Changing a nanobody at its interface with a phage protein

The target is a phage protein, or possibly one domain of it: MTLPENYRRVLNLIKVGADNPITGAEISLILKLEERSVQSIISSLITRYNVPIIGIRHGFNRGYFIPANKEELLGGAKAFYNQVQKEQERLSVLLNADLTSYKELLKGG

The starting nanobody, numbered sequentially along its chain, is: QVQLVESGGALVQPGGSLRLSCAASGFPFSRGVFRWYRQAPGKEREWVAGMSMRLGTTSYEDSVKGRFTISRDDARNTVYLQMNSLKPEDTAVYYCNVDWDGDYWGQGTQVTVSS

This is the structural model for those sequences.
């Protein structure tokens, strides 16, 4: 299992443990890579190379880390699962949308 | 509300020095990733330098490495850009940027390097 050079450089910066996250902006700064490239590399590390990277998008603990134990893994996976479900719900609304009925909400009043 | 206020831009002669300041408020200063960008007339905005407040890591665009130094004053919630050995090519509006829960920008400060 051989990683491309920039993939290895990114992976080396992602630490074990939820207490030591690193953000895409921080990785971008250290490696002089565009943030979009960093996001793409991390996505590939997860999906193609099966690296168990947990990403927290907002808040005090935002950033990427590798779970130190099963508790961190399950917590991160549950949070990610919930986010996916919310996006699927949003997509379902769009696919079934009545293109005009929302206008009744703007009549206010 | 996140606010960034740059200051310190001036007209200086080639070979001169200048220190820019970026005073920050409205977010945890120790958690931001700060960057300096610059934009010369008719050119695209370009990254110059950056600092992760949490990690203490700094990084520089190659053309300014060795001449520019980014630093911090935690007591004043301020990030600095020390610019030495200035060249006419460094003439630009310099912008402070921070990544916290999104990208935030200051208003910019003009640096002009001319005889």
């Amino acid at each position: 299992m051989t990683l491309p050079e920039n993939y290895r450089r990114v992976l080396n910066l992602i630490k074990v443990g939820a207490d030591n996250p690193i953000t895409g902006a921080e990785i971008s700064l250290i490696l002089k890579l565009e943030e979009r490239s960093v996001q793409s590399i991390i996505s590939s590390l997860i999906t193609r190379y099966n690296v168990p990277i947990i990403g927290i998008r907002h808040g005090f603990n935002r950033g990427y880390f590798i779970p130190a134990n099963k508790e961190e893994l399950l917590g991160g996976a549950k949070a990610f699962y919930n986010q996916v479900q919310k996006e699927q719900e949003r997509l379902s609304v769009l696919l079934n949308a009545d293109l005009t009925s929302y206008k009744e909400l703007l009549k206010g009043g | 509300q996140v606010q960034l206020v740059e200051s310190g831009g001036a007209l200086v002669q080639p070979g001169g020095s200048l220190r820019l300041s970026c005073a920050a408020s409205g977010f945890p200063f120790s958690r931001g990733v700060f960057r300096w960008y610059r934009q010369a007339p008719g050119k695209e905005r370009e990254w110059v330098a950056g600092m992760s407040m949490r990690l203490g890591t700094t990084s520089y665009e190659d053309s300014v490495k060795g001449r520019f130094t980014i630093s911090r004053d935690d007591a004043r919630n301020t990030v600095y850009l020390q610019m030495n050995s200035l060249k006419p090519e460094d003439t630009a509006v310099y912008y402070c940027n921070v990544d916290w829960d999104g990208d935030y920008w200051g208003q910019g400060t003009q640096v002009t390097v001319s005889s």

Every structure and outcome here is computed rather than measured, so a score is only a model's prediction of binding.

We begin with G50D/S52H, in the nanobody's CDR2, which scores far below the starting design. Originally, Gly50 just grazes the target's Leu29, and Ser52 donates a hydrogen bond to the target's Glu26. The mutant has no reliably predicted pose. Two larger side chains may crowd this helical surface, but we cannot divide the blame between them.

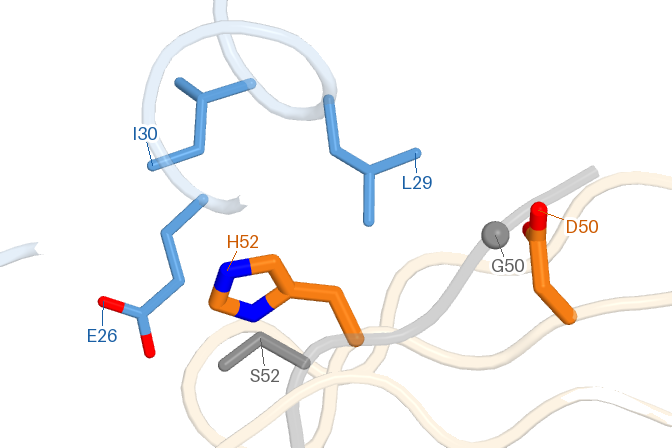
G50D/S52H near the target's Glu26, Leu29 and Ile30, with old side chains in gray, new ones in orange and target residues in blue. These views use one predicted model apiece and draw its polar contacts as dashes; the text follows the consensus of the predictions, so the two can differ.

R54L, also in CDR2, falls far below the starting design. Arg54 forms a salt bridge with the target's Glu26 and a hydrogen bond to the backbone of its Pro21. A leucine side chain can do neither, which probably explains why the model no longer places the nanobody with confidence.

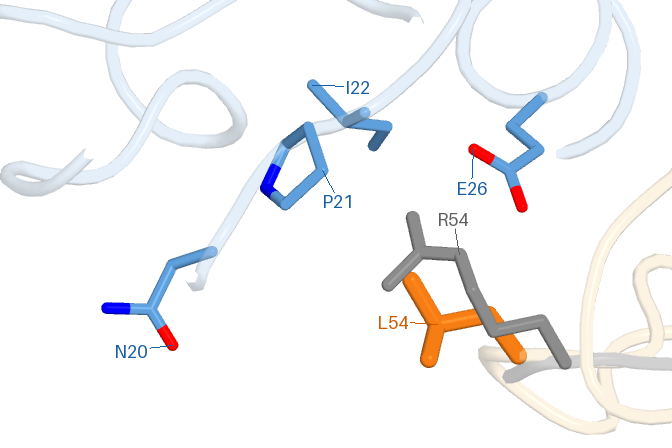
R54L beside the target's Asn20, Pro21, Ile22 and Glu26.

In CDR1, R35M scores below the starting design. The nanobody's Arg35 pairs with the target's Glu35, which happens to share its number. Methionine is long and flexible too, but uncharged, and the pose becomes uncertain, suggesting that length cannot substitute for the salt bridge.

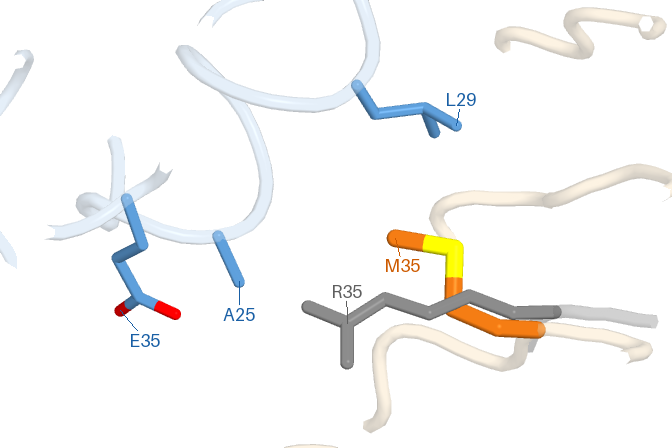
R35M with the target's Ala25, Leu29 and Glu35.

The CDR2 replacement M51D also comes in below the starting design. Met51 hardly reaches the target's Leu29, and no dependable pose emerges with aspartate, so the contacts say little. Perhaps the methionine supports the loop itself.

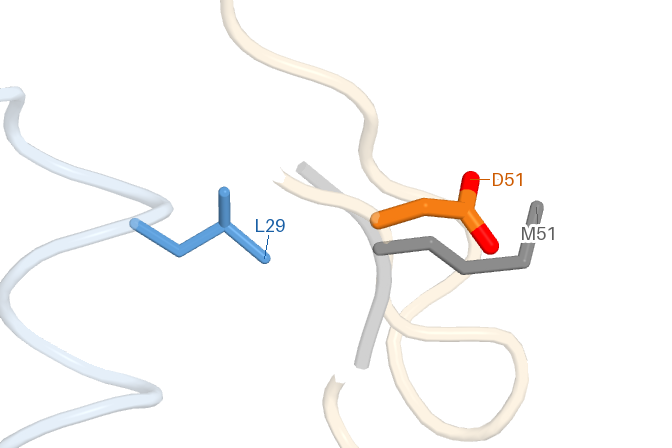
M51D near the target's Leu29.

Over in CDR3, D101E scores above the starting design. Asp101 has no lasting contact with the target, whereas Glu101 rests against the target's His58 and hydrogen bonds to the backbone of its Gly59. One extra methylene seems to bring the carboxylate within reach of this loop. Although the nanobody's Trp100 loses a backbone hydrogen bond to the target's Arg62, we carry Glu101 forward in the best design so far.

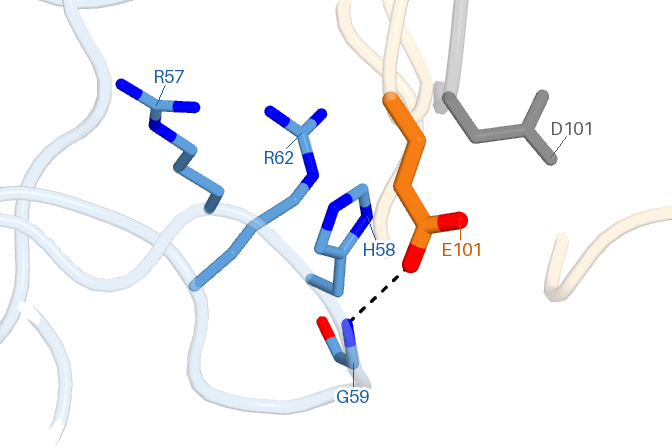
D101E beside the target's Arg57, His58, Gly59 and Arg62.

R54I lands far below the best design so far. Isoleucine only brushes the target's Glu26, and both the salt bridge and the hydrogen bond to Pro21 disappear. As with leucine, a hydrocarbon appears to be a poor partner for a carboxylate and a backbone carbonyl.

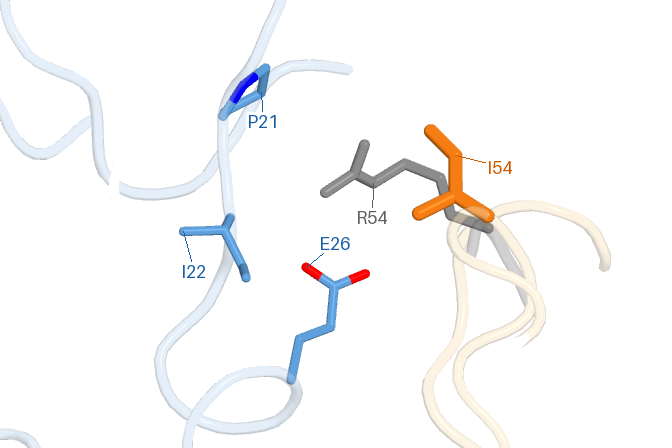
R54I with the target's Pro21, Ile22 and Glu26.

With E101T, the score drops far below that of the best design so far. Threonine gives up the contacts with the target's His58 and Gly59, and the return of Trp100's hydrogen bond to the target's Arg62 does not compensate. Like the original aspartate, threonine is probably too short.

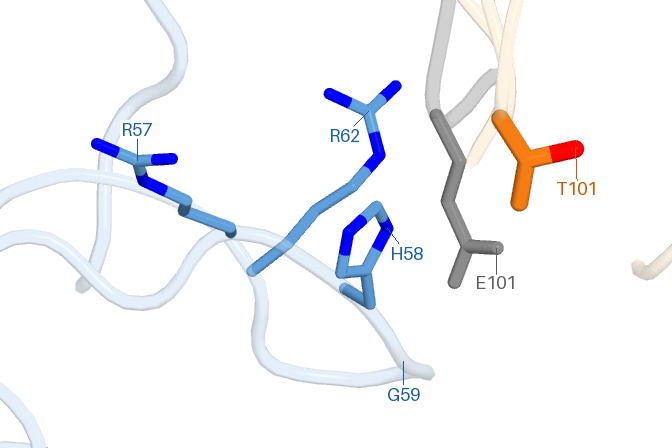
E101T beside the target's Arg57, His58, Gly59 and Arg62.

Back in CDR1, V33F scores far below the best design so far. Val33 nestles against Ala25 and Glu26 on the target's helix. With phenylalanine the model finds no convincing arrangement, plausibly because a space that suits valine cannot hold an aromatic ring.

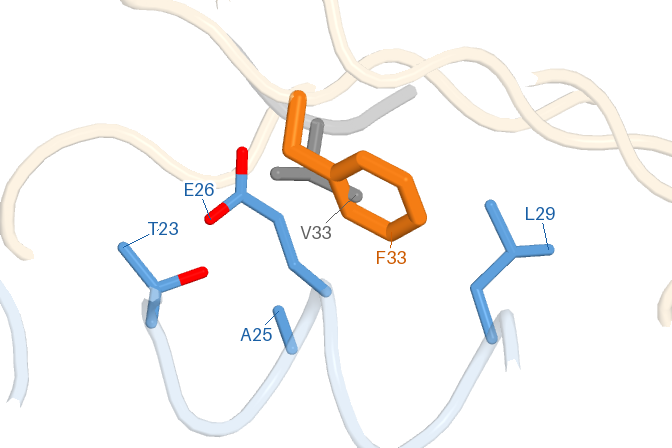
V33F among the target's Thr23, Ala25, Glu26 and Leu29.

L55F/D99H, spanning CDR2 and CDR3, comes out below the best design so far. Phe55 keeps leucine's contact with the target's Glu26 and adds Ile22. His99 stays against the target's Ala25 and removes a close approach of like charges at Glu35, but it loses the salt bridge and backbone hydrogen bond that Asp99 now makes with the target's Arg62. Elsewhere, the nanobody's Thr57 settles onto the target's Ile30, while Ser59 loses its hydrogen bond to the target's Leu29. The lost polar contacts may outweigh the added packing, though neither replacement is tested alone.

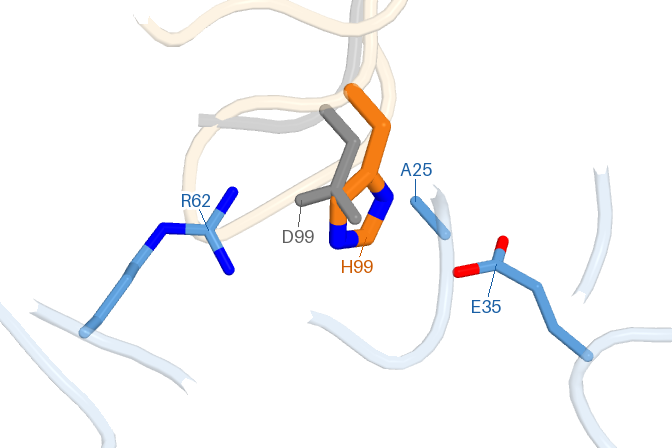
D99H with the target's Ala25, Glu35 and Arg62.

R35E reverses a charge and scores far below the best design so far. The salt bridge with the target's Glu35 is gone, and the new glutamate barely meets the target's Leu29. Again Thr57 gains packing and Ser59 loses its hydrogen bond. The nanobody's Asp103 no longer lies close to the target's Glu35, but that relief seems small beside putting an acid where a base had been paired with one.

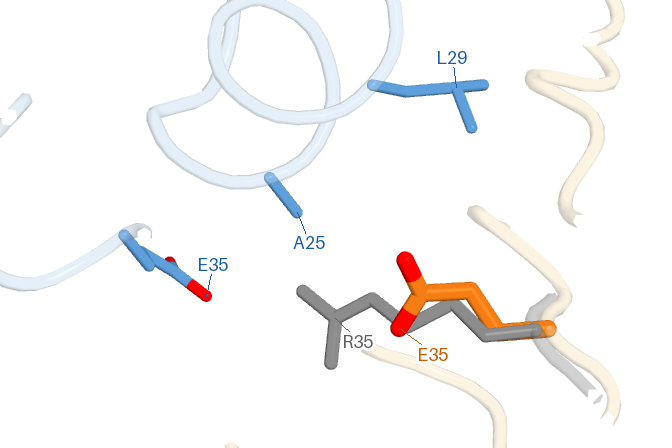
R35E near the target's Ala25, Leu29 and Glu35.

V33N puts the score far below that of the best design so far. Asparagine still touches the target's Ala25 and gains a hydrogen bond to Thr23, but loses valine's packing against Glu26. Burying an amide costs it its bonds to water, which one new hydrogen bond may not repay. Taken with phenylalanine, this suggests a site for something both compact and nonpolar.

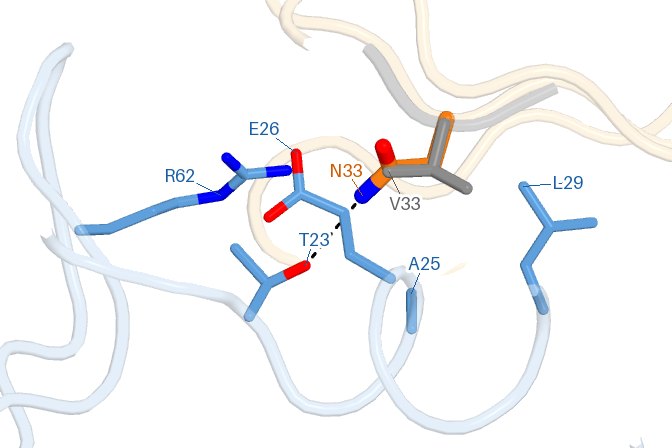
V33N among the target's Thr23, Ala25, Glu26, Leu29 and Arg62.

The CDR2 mutant G50V/R54E scores far below the best design so far, and its pose is unresolved. Valine adds bulk near the target's Leu29, while glutamate removes Arg54's bonds to the target's Pro21 and Glu26 and could repel the latter. Losing that arginine is costly in the single mutants, so we learn little about Val50.

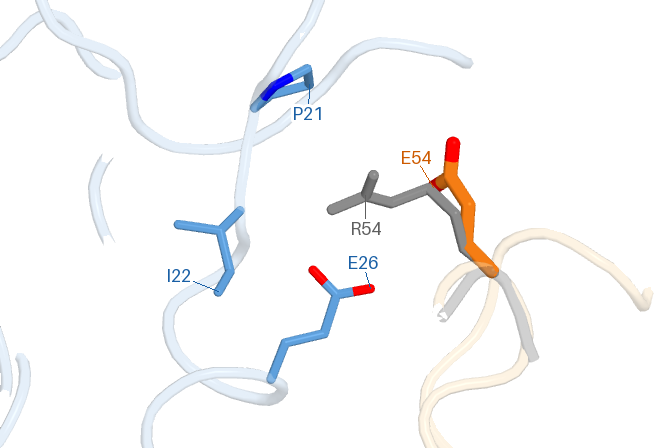
R54E near the target's Pro21, Ile22 and Glu26, with the mutant laid onto the earlier design's pose.

T57I/G102D scores above the best design so far. In CDR2, Thr57 only skims the target's Leu29 and Ile30, whereas Ile57 packs against Ile30, a natural hydrophobic pairing. In CDR3, neither Gly102 nor Asp102 holds a steady contact with the target. The nanobody's Arg31 also gains a backbone hydrogen bond to the target's Arg62, and framework Trp47 slips off the target's Lys32. Isoleucine offers the more visible explanation, but the pair is only tested together, and both replacements are kept.

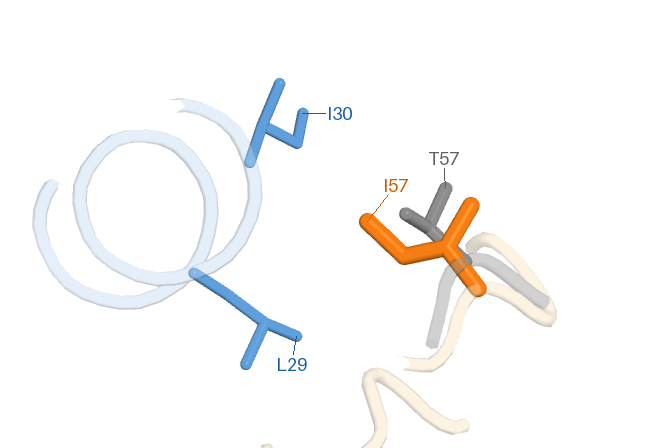
T57I beside the target's Leu29 and Ile30.

R31G removes a CDR1 side chain and lifts the score above that of the best design so far. Arg31 lies against the target's Phe60 and hydrogen bonds to its backbone. Glycine surrenders both contacts but keeps the backbone hydrogen bond to the target's Arg62. Now the nanobody's Arg54 takes over the bond to Phe60 and packs against the target's Pro21, while Trp47 gains contact with the target's Leu29. The missing side chain appears to make room for a better placed neighbor, and Gly31 is carried forward.

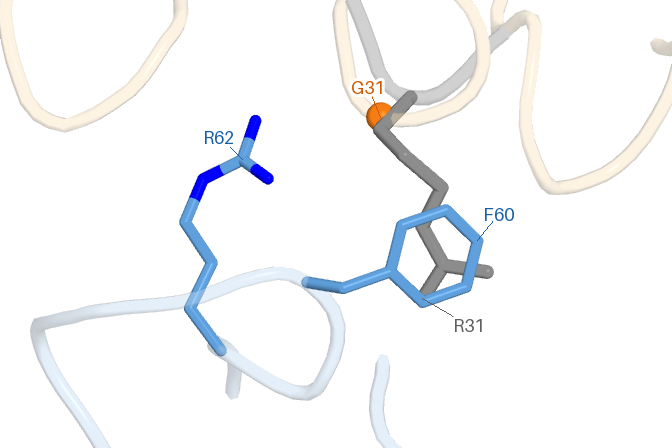
R31G with the target's Phe60 and Arg62.

G31E scores below this new best design so far. Glutamate keeps the backbone bond to the target's Arg62 and packs against its Phe60. But Arg54 loses its packing on Pro21 and its hydrogen bond to Phe60, and Trp100 loses contact with Phe60 too. Whether basic or acidic, a long side chain at position 31 seems to get in its neighbors' way.

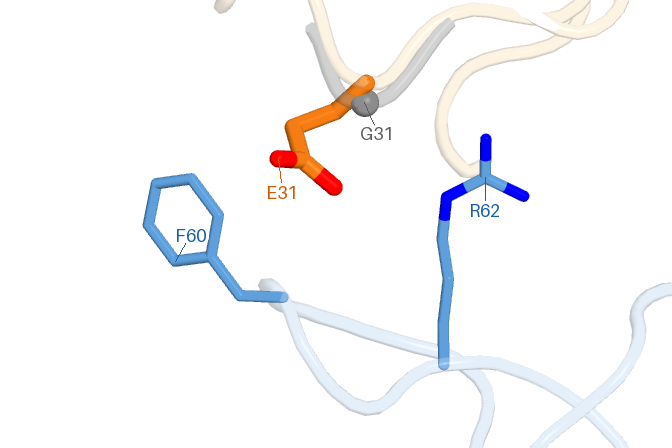
G31E with the target's Phe60 and Arg62.

R35P comes in below the best design so far. Proline loses the salt bridge with the target's Glu35 and makes no persistent contact in exchange. It also constrains the backbone, though the missing charge is the simpler explanation.

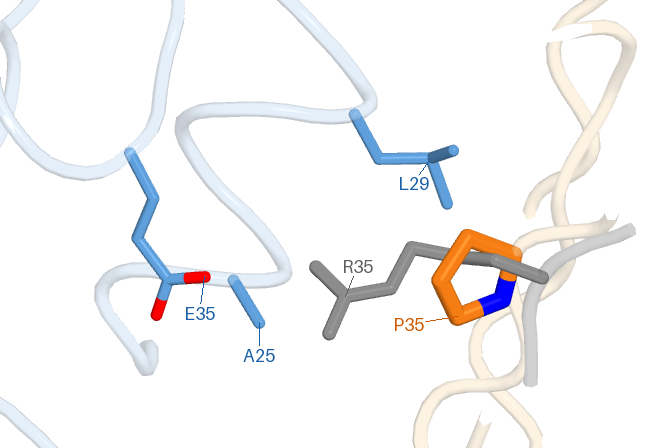
R35P near the target's Ala25, Leu29 and Glu35.

At the same position, R35W scores far below the best design so far. Tryptophan spreads across the target's Ala25, Ser28 and Leu29, but the salt bridge is lost and the nanobody's Trp47 leaves Leu29. Extra packing apparently cannot replace the charge pair, and the bulky ring may displace a useful neighbor.

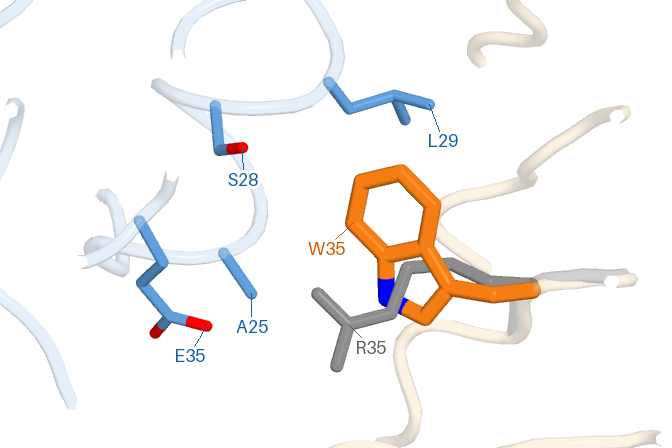
R35W against the target's Ala25, Ser28 and Leu29, with its Glu35 alongside.

L55N/S59Y, in CDR2, falls far below the best design so far. Asn55 trades leucine's packing on the target's Ile22 and Glu26 for a hydrogen bond to Glu26. Tyr59 lies against the target's Leu29 and Lys32, but lacks serine's hydrogen bond to the Leu29 backbone. Trp47 picks up the target's Ser28, yet Arg54 comes away from Pro21, and the framework loses both Tyr60's backbone hydrogen bond and Asp62's salt bridge to the target's Lys32. The tyrosine may push the framework away, although either replacement could contribute.

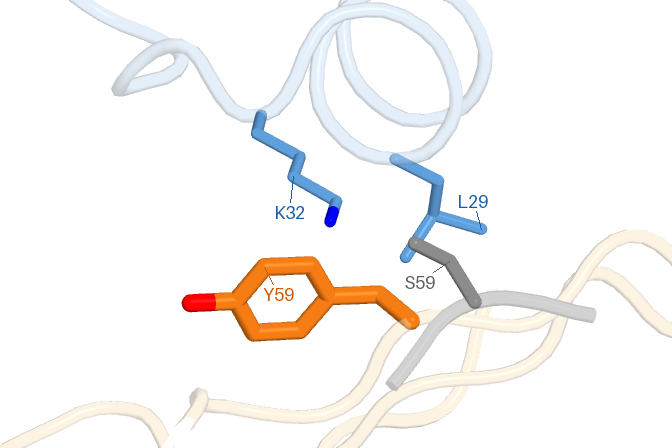
S59Y beside the target's Leu29 and Lys32.

The best design overall carries R31G/T57I/D101E/G102D. It scores far above the starting design, and its interface is predicted with confidence. Its sequence is: QVQLVESGGALVQPGGSLRLSCAASGFPFSGGVFRWYRQAPGKEREWVAGMSMRLGITSYEDSVKGRFTISRDDARNTVYLQMNSLKPEDTAVYYCNVDWEDDYWGQGTQVTVSS

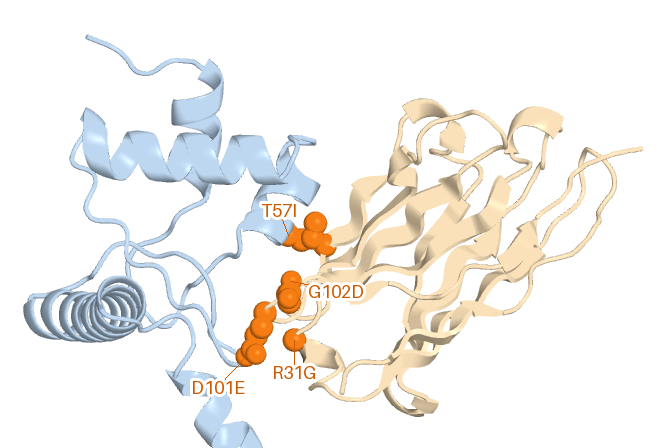
The whole final complex, with the target in pale blue, the nanobody in pale orange and the side chains that differ from the start as orange spheres.

So what does this target want from a binder? The predictions favor an arginine opposite each of two glutamates. The nanobody's Arg35 pairs with the target's Glu35, and Arg54 pairs with Glu26 while bonding to the backbone of the target's Pro21, Phe60 and Arg62. Along the target's helix, they favor compact Val33 against Ala25 and Glu26. The best design also sets Leu55 against Ile22 and Ile57 against Ile30, with small hydrogen bonders, Ser52 and Ser59, at Glu26 and Leu29, though these positions are only varied in double mutants. Framework Trp47, Tyr60 and Asp62 gather around the target's Lys32.

At the target's loop from His58 to Arg62, the predictions favor the reach of Glu101, alongside Trp100 for packing and Asp99 for a salt bridge with Arg62, and they favor glycine at position 31 to leave room. They argue against losing either arginine, shortening Glu101, putting a bulky or polar residue at position 33, or placing a charge at position 51. Above all, they disfavor a new contact that comes at the cost of a salt bridge or of a neighbor's fit.